Researcher: The target is a YcfA-like protein, with this sequence: MHKLSPVSRRELIRKLRGLGAVGPFQGKRHQYMVRGIDTIIIPNPHHGDEIGVDLLSKILRDGGISREEWFSAD

The starting nanobody, numbered sequentially along its chain, is: EVQLVESGGGLVQPGRSLTLSCAASGSTVSKHTMGWYRQAPGKQRELVAAIFGPDTAYADSVKGRFTISRDNAKNSIYLQMNSLRPEDTALYYCARLSPKYGGKTYWGQGTQVTVSS

Folding the sequences together gives this model.
């Protein structure tokens, strides 16, 4: 069973695109992507920090993405 | 009340073009992510194109053939569809998306596009 691990912003966007998301679009405070009818806020972590597991879990939930889908995405 | 009214669908031959229009009322199209979606019989509704501010994005299947645009004065968005193929046959919907997960998406009634010989 795969555990979520931190990812870079670049890797997040790459995987989301592989799962059918489009974007990113520039919003007022944050960039976002759209997958189906779901809007996914893309965080901008400080100084090269990765996106941690808790935030990643929220992102996947917001995008309607299962763990199986996430780990199968390229 | 937000209302979205699509028009411009029809029956066309492969390789031809159509322009779809979506007139909005009760909401300002320039302030929201607006999108075109399509649904073919027996398939799930899929995003075709989206626009917010100066940014646009497209499904891979339509890149280079379809163009989304916005006219703020007419409070409308458009989908220019070139080089139409039979697989583009679908009911096309205009949508206003929510910036939040689980927020309300507003849909038009749809306009039918049929691409057939």
């Amino acid at each position: 069973m795969h555990k979520l691990s931190p990812v870079s912003r670049r890797e997040l966007i790459r995987k989301l695109r592989g799962l059918g998301a489009v974007g990113p679009f520039q919003g007022k405070r944050h960039q976002y992507m759209v997958r189906g009818i779901d809007t996914i806020i893309i965080p901008n972590p400080h100084h090269g920090d990765e996106i941690g597991v808790d935030l990643l879990s929220k992102i996947l939930r917001d995008g309607g993405i299962s763990r199986e889908e996430w780990f199968s995405a390229d | 009340e937000v209302q979205l009214v699509e028009s411009g669908g029809g029956l066309v031959q492969p390789g031809r073009s159509l322009t779809l229009s979506c007139a909005a009322s009760g909401s300002t199209v320039s302030k929201h992510t607006m999108g075109w979606y399509r649904q073919a019989p027996g398939k799930q509704r899929e995003l075709v194109a989206a626009i917010f501010g100066p940014d646009t994005a497209y499904a891979d299947s339509v890149k280079g053939r379809f163009t989304i645009s916005r006219d703020n004065a007419k409070n409308s968005i458009y989908l220019q569809m070139n080089s139409l193929r039979p697989e583009d046959t679908a009911l096309y919907y205009c949508a206003r998306l929510s910036p939040k997960y689980g927020g309300k998406t507003y849909w038009g009634q749809g306009t039918q596009v049929t691409v057939s010989s």

Modeller: Every structure and change in binding discussed here is predicted rather than measured.

Researcher: Pro99, in the binder's CDR3, only grazes target Thr39 and Ile41. What does P99I do?

Modeller: It is predicted to strengthen binding and becomes the running best. Ile99 rests against target Tyr32 and Thr39, probably because its branched side chain reaches surface that the compact proline ring cannot.

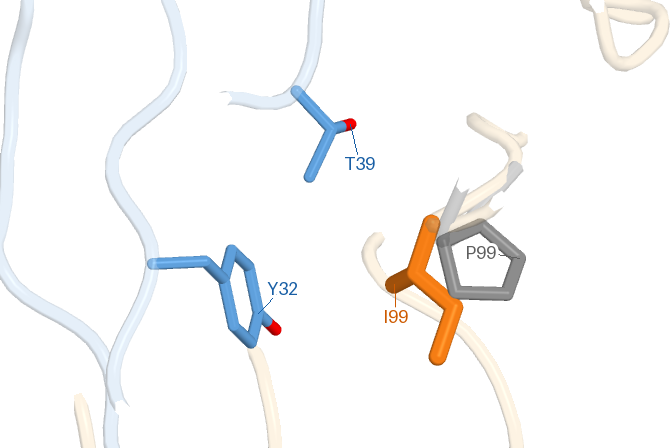
P99I beside target Tyr32 and Thr39, with the old side chain gray, the new one orange and target residues blue. These views use one predicted model apiece and draw its polar contacts as dashes; only those that persist from model to model count as bonds in the text.

Researcher: Asp55 in CDR2 lies against target Phe25 and hydrogen-bonds to the Gln26 backbone. How does D55M fare?

Modeller: It ranks far worse, so Asp55 stays. The mutant cannot be placed reliably on the target. Methionine's inability to replace that hydrogen bond is a plausible cause.

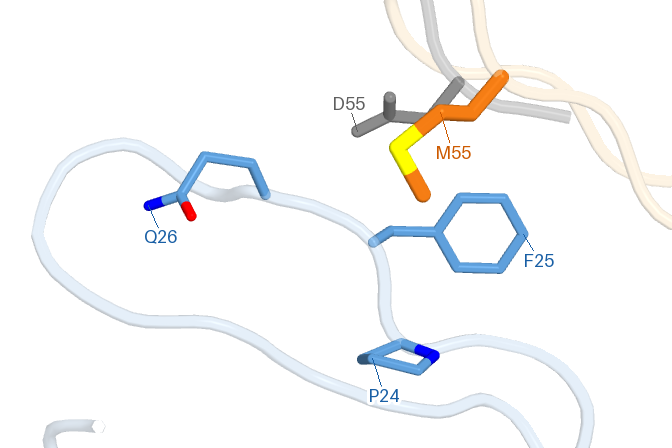
D55M with target Pro24, Phe25 and Gln26.

Researcher: The backbone of CDR3 Ser98 hydrogen-bonds to target Thr39. What about S98D?

Modeller: It is predicted to be tolerated, without a gain, so Ser98 remains. The binder shifts, leaving Asp98 with no consistent contact. Binder Thr33 and Tyr37 lose their hydrogen bonds to target Tyr32 and Gly36, while binder Arg45, Leu47 and Phe52 pick up target Ile37, Phe25 and Lys28, respectively. These changes may offset each other.

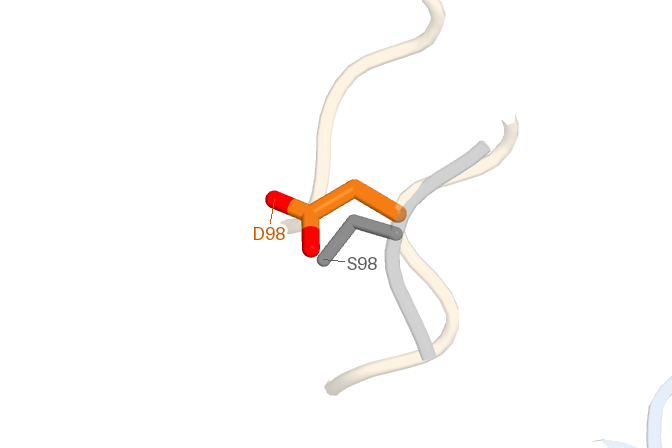
S98D, with the old binder laid onto the new pose and no target residue near enough to draw.

Researcher: And T105Y, where the CDR3 threonine just brushes target Ile37?

Modeller: Predicted affinity falls, and Thr105 is kept. No dependable binding arrangement emerges, so there are no contacts to explain the loss.

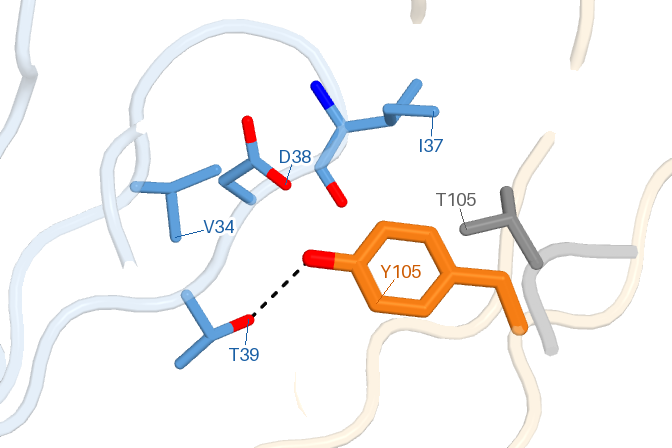
T105Y with target Val34, Ile37, Asp38 and Thr39.

Researcher: Phe52 in CDR2 leans on target Tyr32 in the running best. What happens with F52M?

Modeller: This mutant ranks worse and is set aside. Met52 still meets target Tyr32, so the contacts leave the drop unexplained.

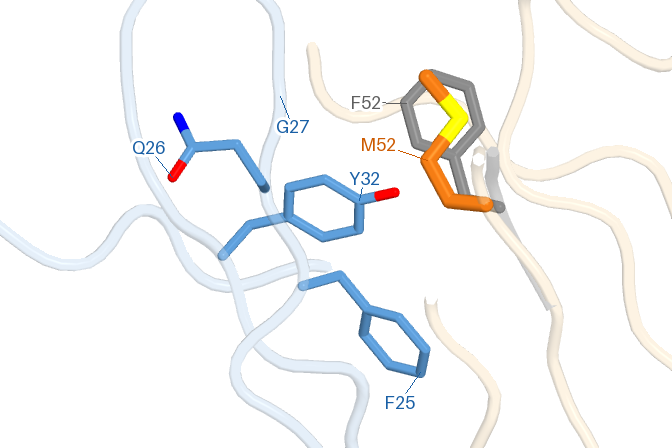
F52M with target Phe25, Gln26, Gly27 and Tyr32.

Researcher: Ala50, also in CDR2, sits against target Phe25. How does A50I compare?

Modeller: It is predicted to weaken binding, so alanine stays. Ile50 reaches target Val34 as well as Phe25, and binder Phe52 gains target Gly27, but binder Leu47 loses its contact with Val34. The larger side chain may be displacing a neighbour from the same patch.

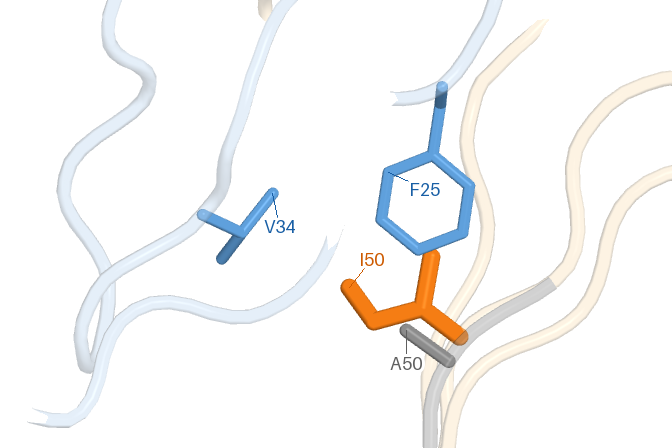
A50I with target Phe25 and Val34.

Researcher: Tyr101 in CDR3 rests against target Asp62. What does Y101K give?

Modeller: Predicted affinity rises, making P99I/Y101K the running best. Lys101 only skims target Asp62, while binder Ile99 gains a backbone hydrogen bond to target Thr39. A positive charge may suit this acidic neighbourhood, although no salt bridge appears.

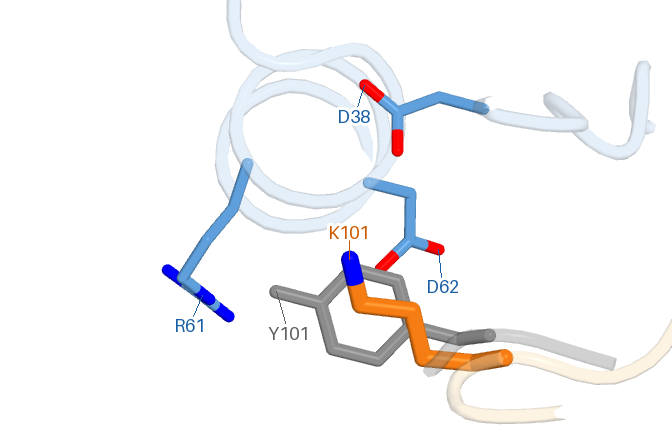
Y101K with target Asp38, Arg61 and Asp62.

Researcher: Binder Phe52 now touches target Gln26 and Tyr32. What about F52Y?

Modeller: The ranking hardly moves, and phenylalanine is retained. Tyr52 meets the same target residues, suggesting that the added hydroxyl is accommodated but contributes little.

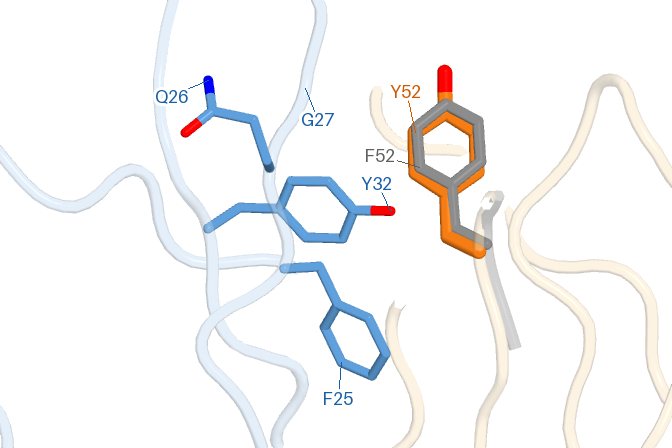
F52Y with target Phe25, Gln26, Gly27 and Tyr32.

Researcher: Ala57 in CDR2 contacts target Val22 and Phe25. How does A57P do?

Modeller: It is predicted to be severely damaging and is not kept. The mutant has no trustworthy placement on the target. Proline restricts the backbone and removes its amide hydrogen, so it may distort a stretch that needs to fit closely.

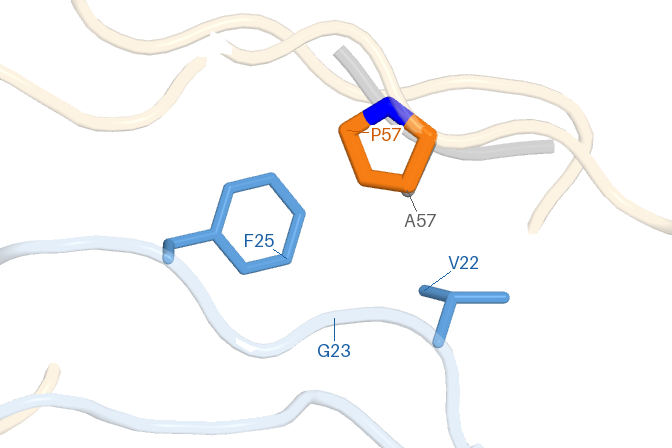
A57P with target Val22, Gly23 and Phe25.

Researcher: Thr33 in CDR1 hydrogen-bonds to target Tyr32. What is the effect of T33L?

Modeller: The mutation is predicted to be advantageous, and the running best becomes T33L/P99I/Y101K. Leu33 gives up that bond and settles against target Phe25 and Val34. Binder Phe52 gains target Phe25 and Gly27, though binder Ile99 loses its backbone bond to target Thr39. Covering the hydrophobic patch probably outweighs the lost polar contacts.

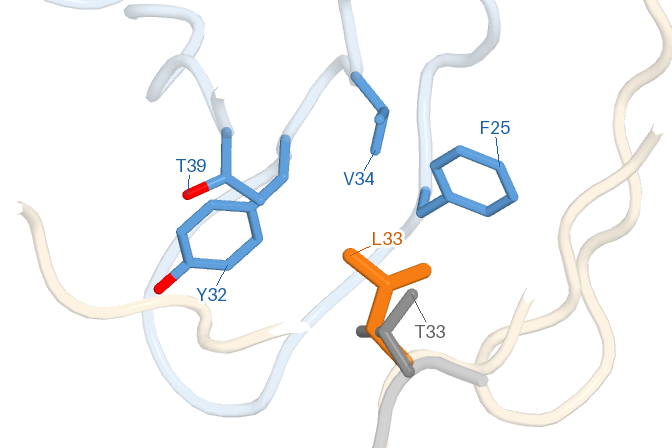
T33L with target Phe25, Tyr32, Val34 and Thr39.

Researcher: That leaves binder Phe52 spanning target Phe25, Gln26, Gly27 and Tyr32. What does F52D do?

Modeller: Predicted affinity is about the same, so Phe52 stays. Asp52 hydrogen-bonds to target Tyr32, and binder Ile99 regains its backbone bond to target Thr39. Binder Leu33 exchanges target Phe25 and Val34 for Tyr32, and binder Leu97 also loses Val34. The new hydrogen bonds may compensate for the reduced packing.

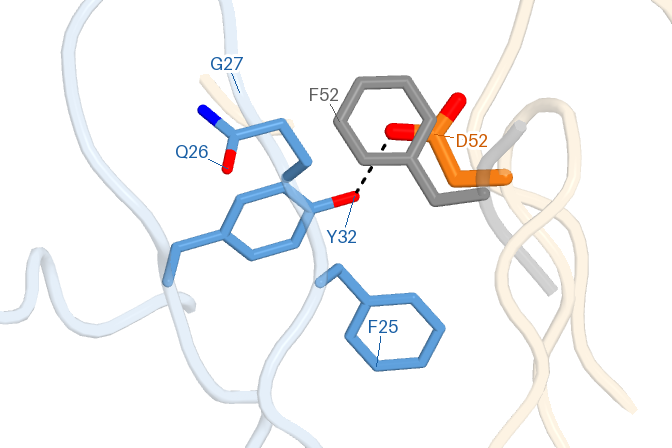
F52D with target Phe25, Gln26, Gly27 and Tyr32.

Researcher: Binder Ile99 currently lies against target Tyr32. And I99V?

Modeller: It ranks level with the running best, which keeps isoleucine. Val99 still reaches target Tyr32, so isoleucine's extra carbon seems dispensable.

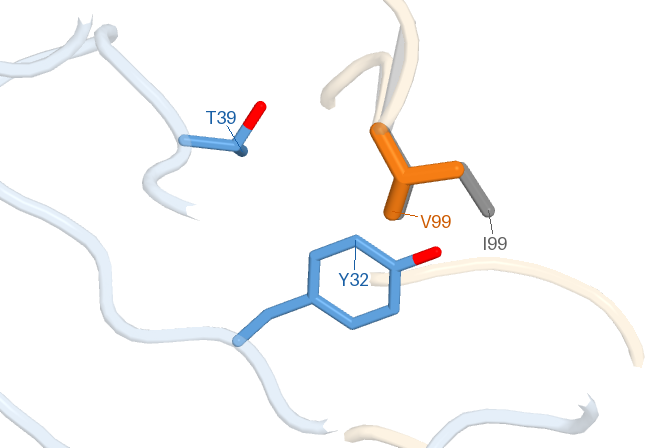
I99V with target Tyr32 and Thr39.

Researcher: Leu97 in CDR3 sits on target Val34. How does L97F fare?

Modeller: Predicted affinity falls sharply, and leucine remains. Phe97 makes only glancing contact with target Val34, Ile37 and Thr39. Binder Ile99 gains a backbone hydrogen bond to target Tyr32, but binder Ser98 loses its bond to target Thr39, and binder Lys101 approaches the similarly charged target Lys58. The rigid ring probably fits poorly and unsettles the loop.

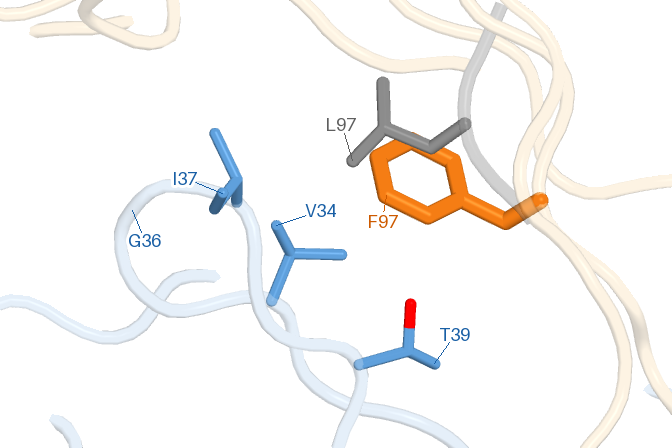
L97F with target Val34, Gly36, Ile37 and Thr39.

Researcher: Binder Ala50 still contacts target Phe25. What about A50V?

Modeller: The mutant is predicted to bind worse and is dropped. Val50 keeps target Phe25 and binder Leu97 gains target Ile37, but binder Leu33 and Leu47 lose target Phe25 and Val34, respectively. As with isoleucine, extra bulk here seems to cost the neighbours their packing.

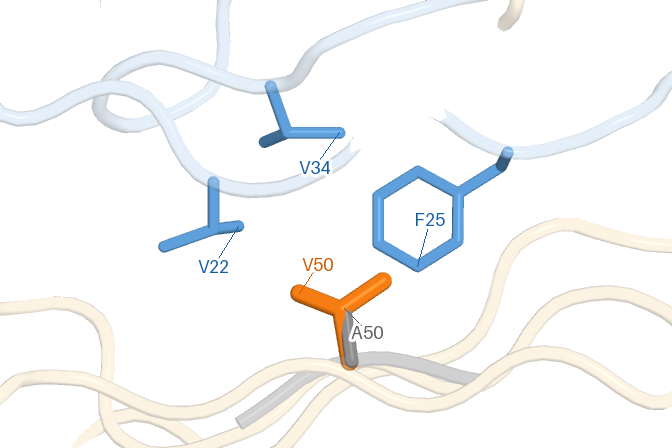
A50V with target Val22, Phe25 and Val34.

Researcher: Returning to binder Ile99, against target Tyr32, what does I99Y give?

Modeller: It ranks worse, so Ile99 stays. Tyr99 keeps target Tyr32 and adds a backbone hydrogen bond to Thr39. Binder Leu97 also reaches that threonine, and binder Lys101 forms a salt bridge with target Asp38. These gains do not explain the result, and they show that added contacts need not mean better predicted binding.

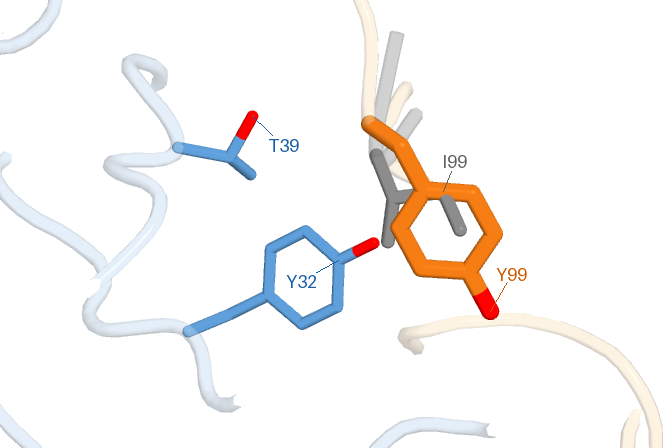
I99Y with target Tyr32 and Thr39.

Researcher: Binder Ala57 still touches target Val22 and Phe25. What happens with A57Y?

Modeller: It is predicted to weaken binding greatly, and alanine is kept. Tyr57 contacts the same residues, but binder Leu47 loses target Val22 and binder Asp55 loses target Phe25. The large ring likely props apart surfaces that alanine lets meet.

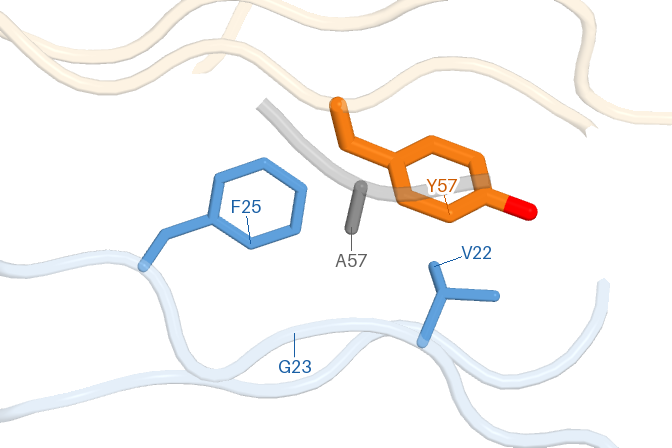
A57Y with target Val22, Gly23 and Phe25.

Researcher: Binder Ser98 has its backbone hydrogen bond to target Thr39. How does S98V compare?

Modeller: The mutation is predicted to be damaging, so serine stays. Val98 preserves the bond, and binder Leu97 gains contact with target Thr39. Nothing in those contacts accounts for the decline.

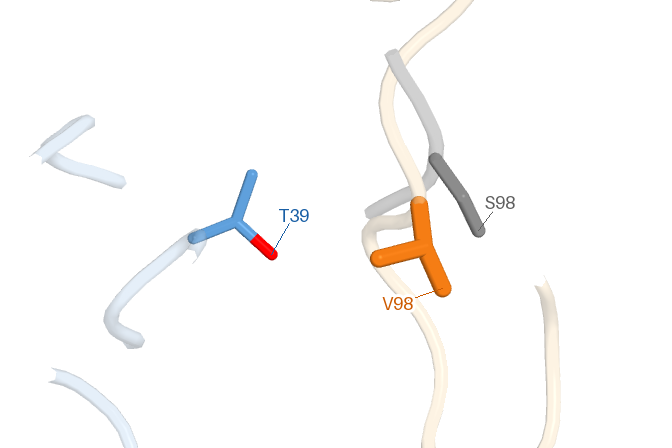
S98V with target Thr39.

Researcher: Which design is best overall?

Modeller: T33L/P99I/Y101K, which ranks far better than the start, with moderate confidence in its predicted interface. Its sequence is: EVQLVESGGGLVQPGRSLTLSCAASGSTVSKHLMGWYRQAPGKQRELVAAIFGPDTAYADSVKGRFTISRDNAKNSIYLQMNSLRPEDTALYYCARLSIKKGGKTYWGQGTQVTVSS

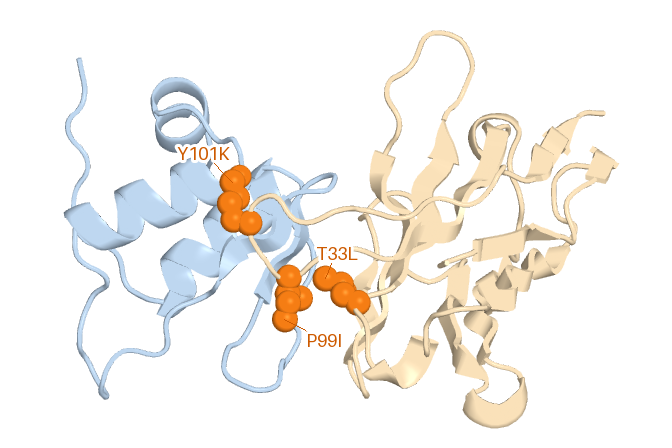
The whole final complex, with the target pale blue, the binder pale orange and the T33L/P99I/Y101K side chains as orange spheres.

Researcher: What does this target want from a binder?

Modeller: The predictions favor closely fitted hydrophobic cover over target Val22, Phe25, Tyr32 and Val34. On the binder, that means leucine at 33 and 97, isoleucine or valine at 99, and alanine at 50 and 57, where small size appears to let neighbours such as Leu47 reach the target. Position 52 accepts phenylalanine, tyrosine or a hydrogen-bonding aspartate.

Around that patch, they favor binder Asp55 bonding to the target Gln26 backbone, binder Ser98 bonding through its backbone to target Thr39, and lysine over tyrosine at binder 101, near target Asp62. Framework Tyr37 and Trp107 cover target Ile37, with Tyr37 also bonding to the target Gly36 backbone, though neither is tested by mutation.

In the binder, the predictions argue most strongly against methionine at 55, proline or tyrosine at 57, and phenylalanine at 97. They also disfavor valine or isoleucine at 50, methionine at 52, valine at 98, and tyrosine at 99 or 105.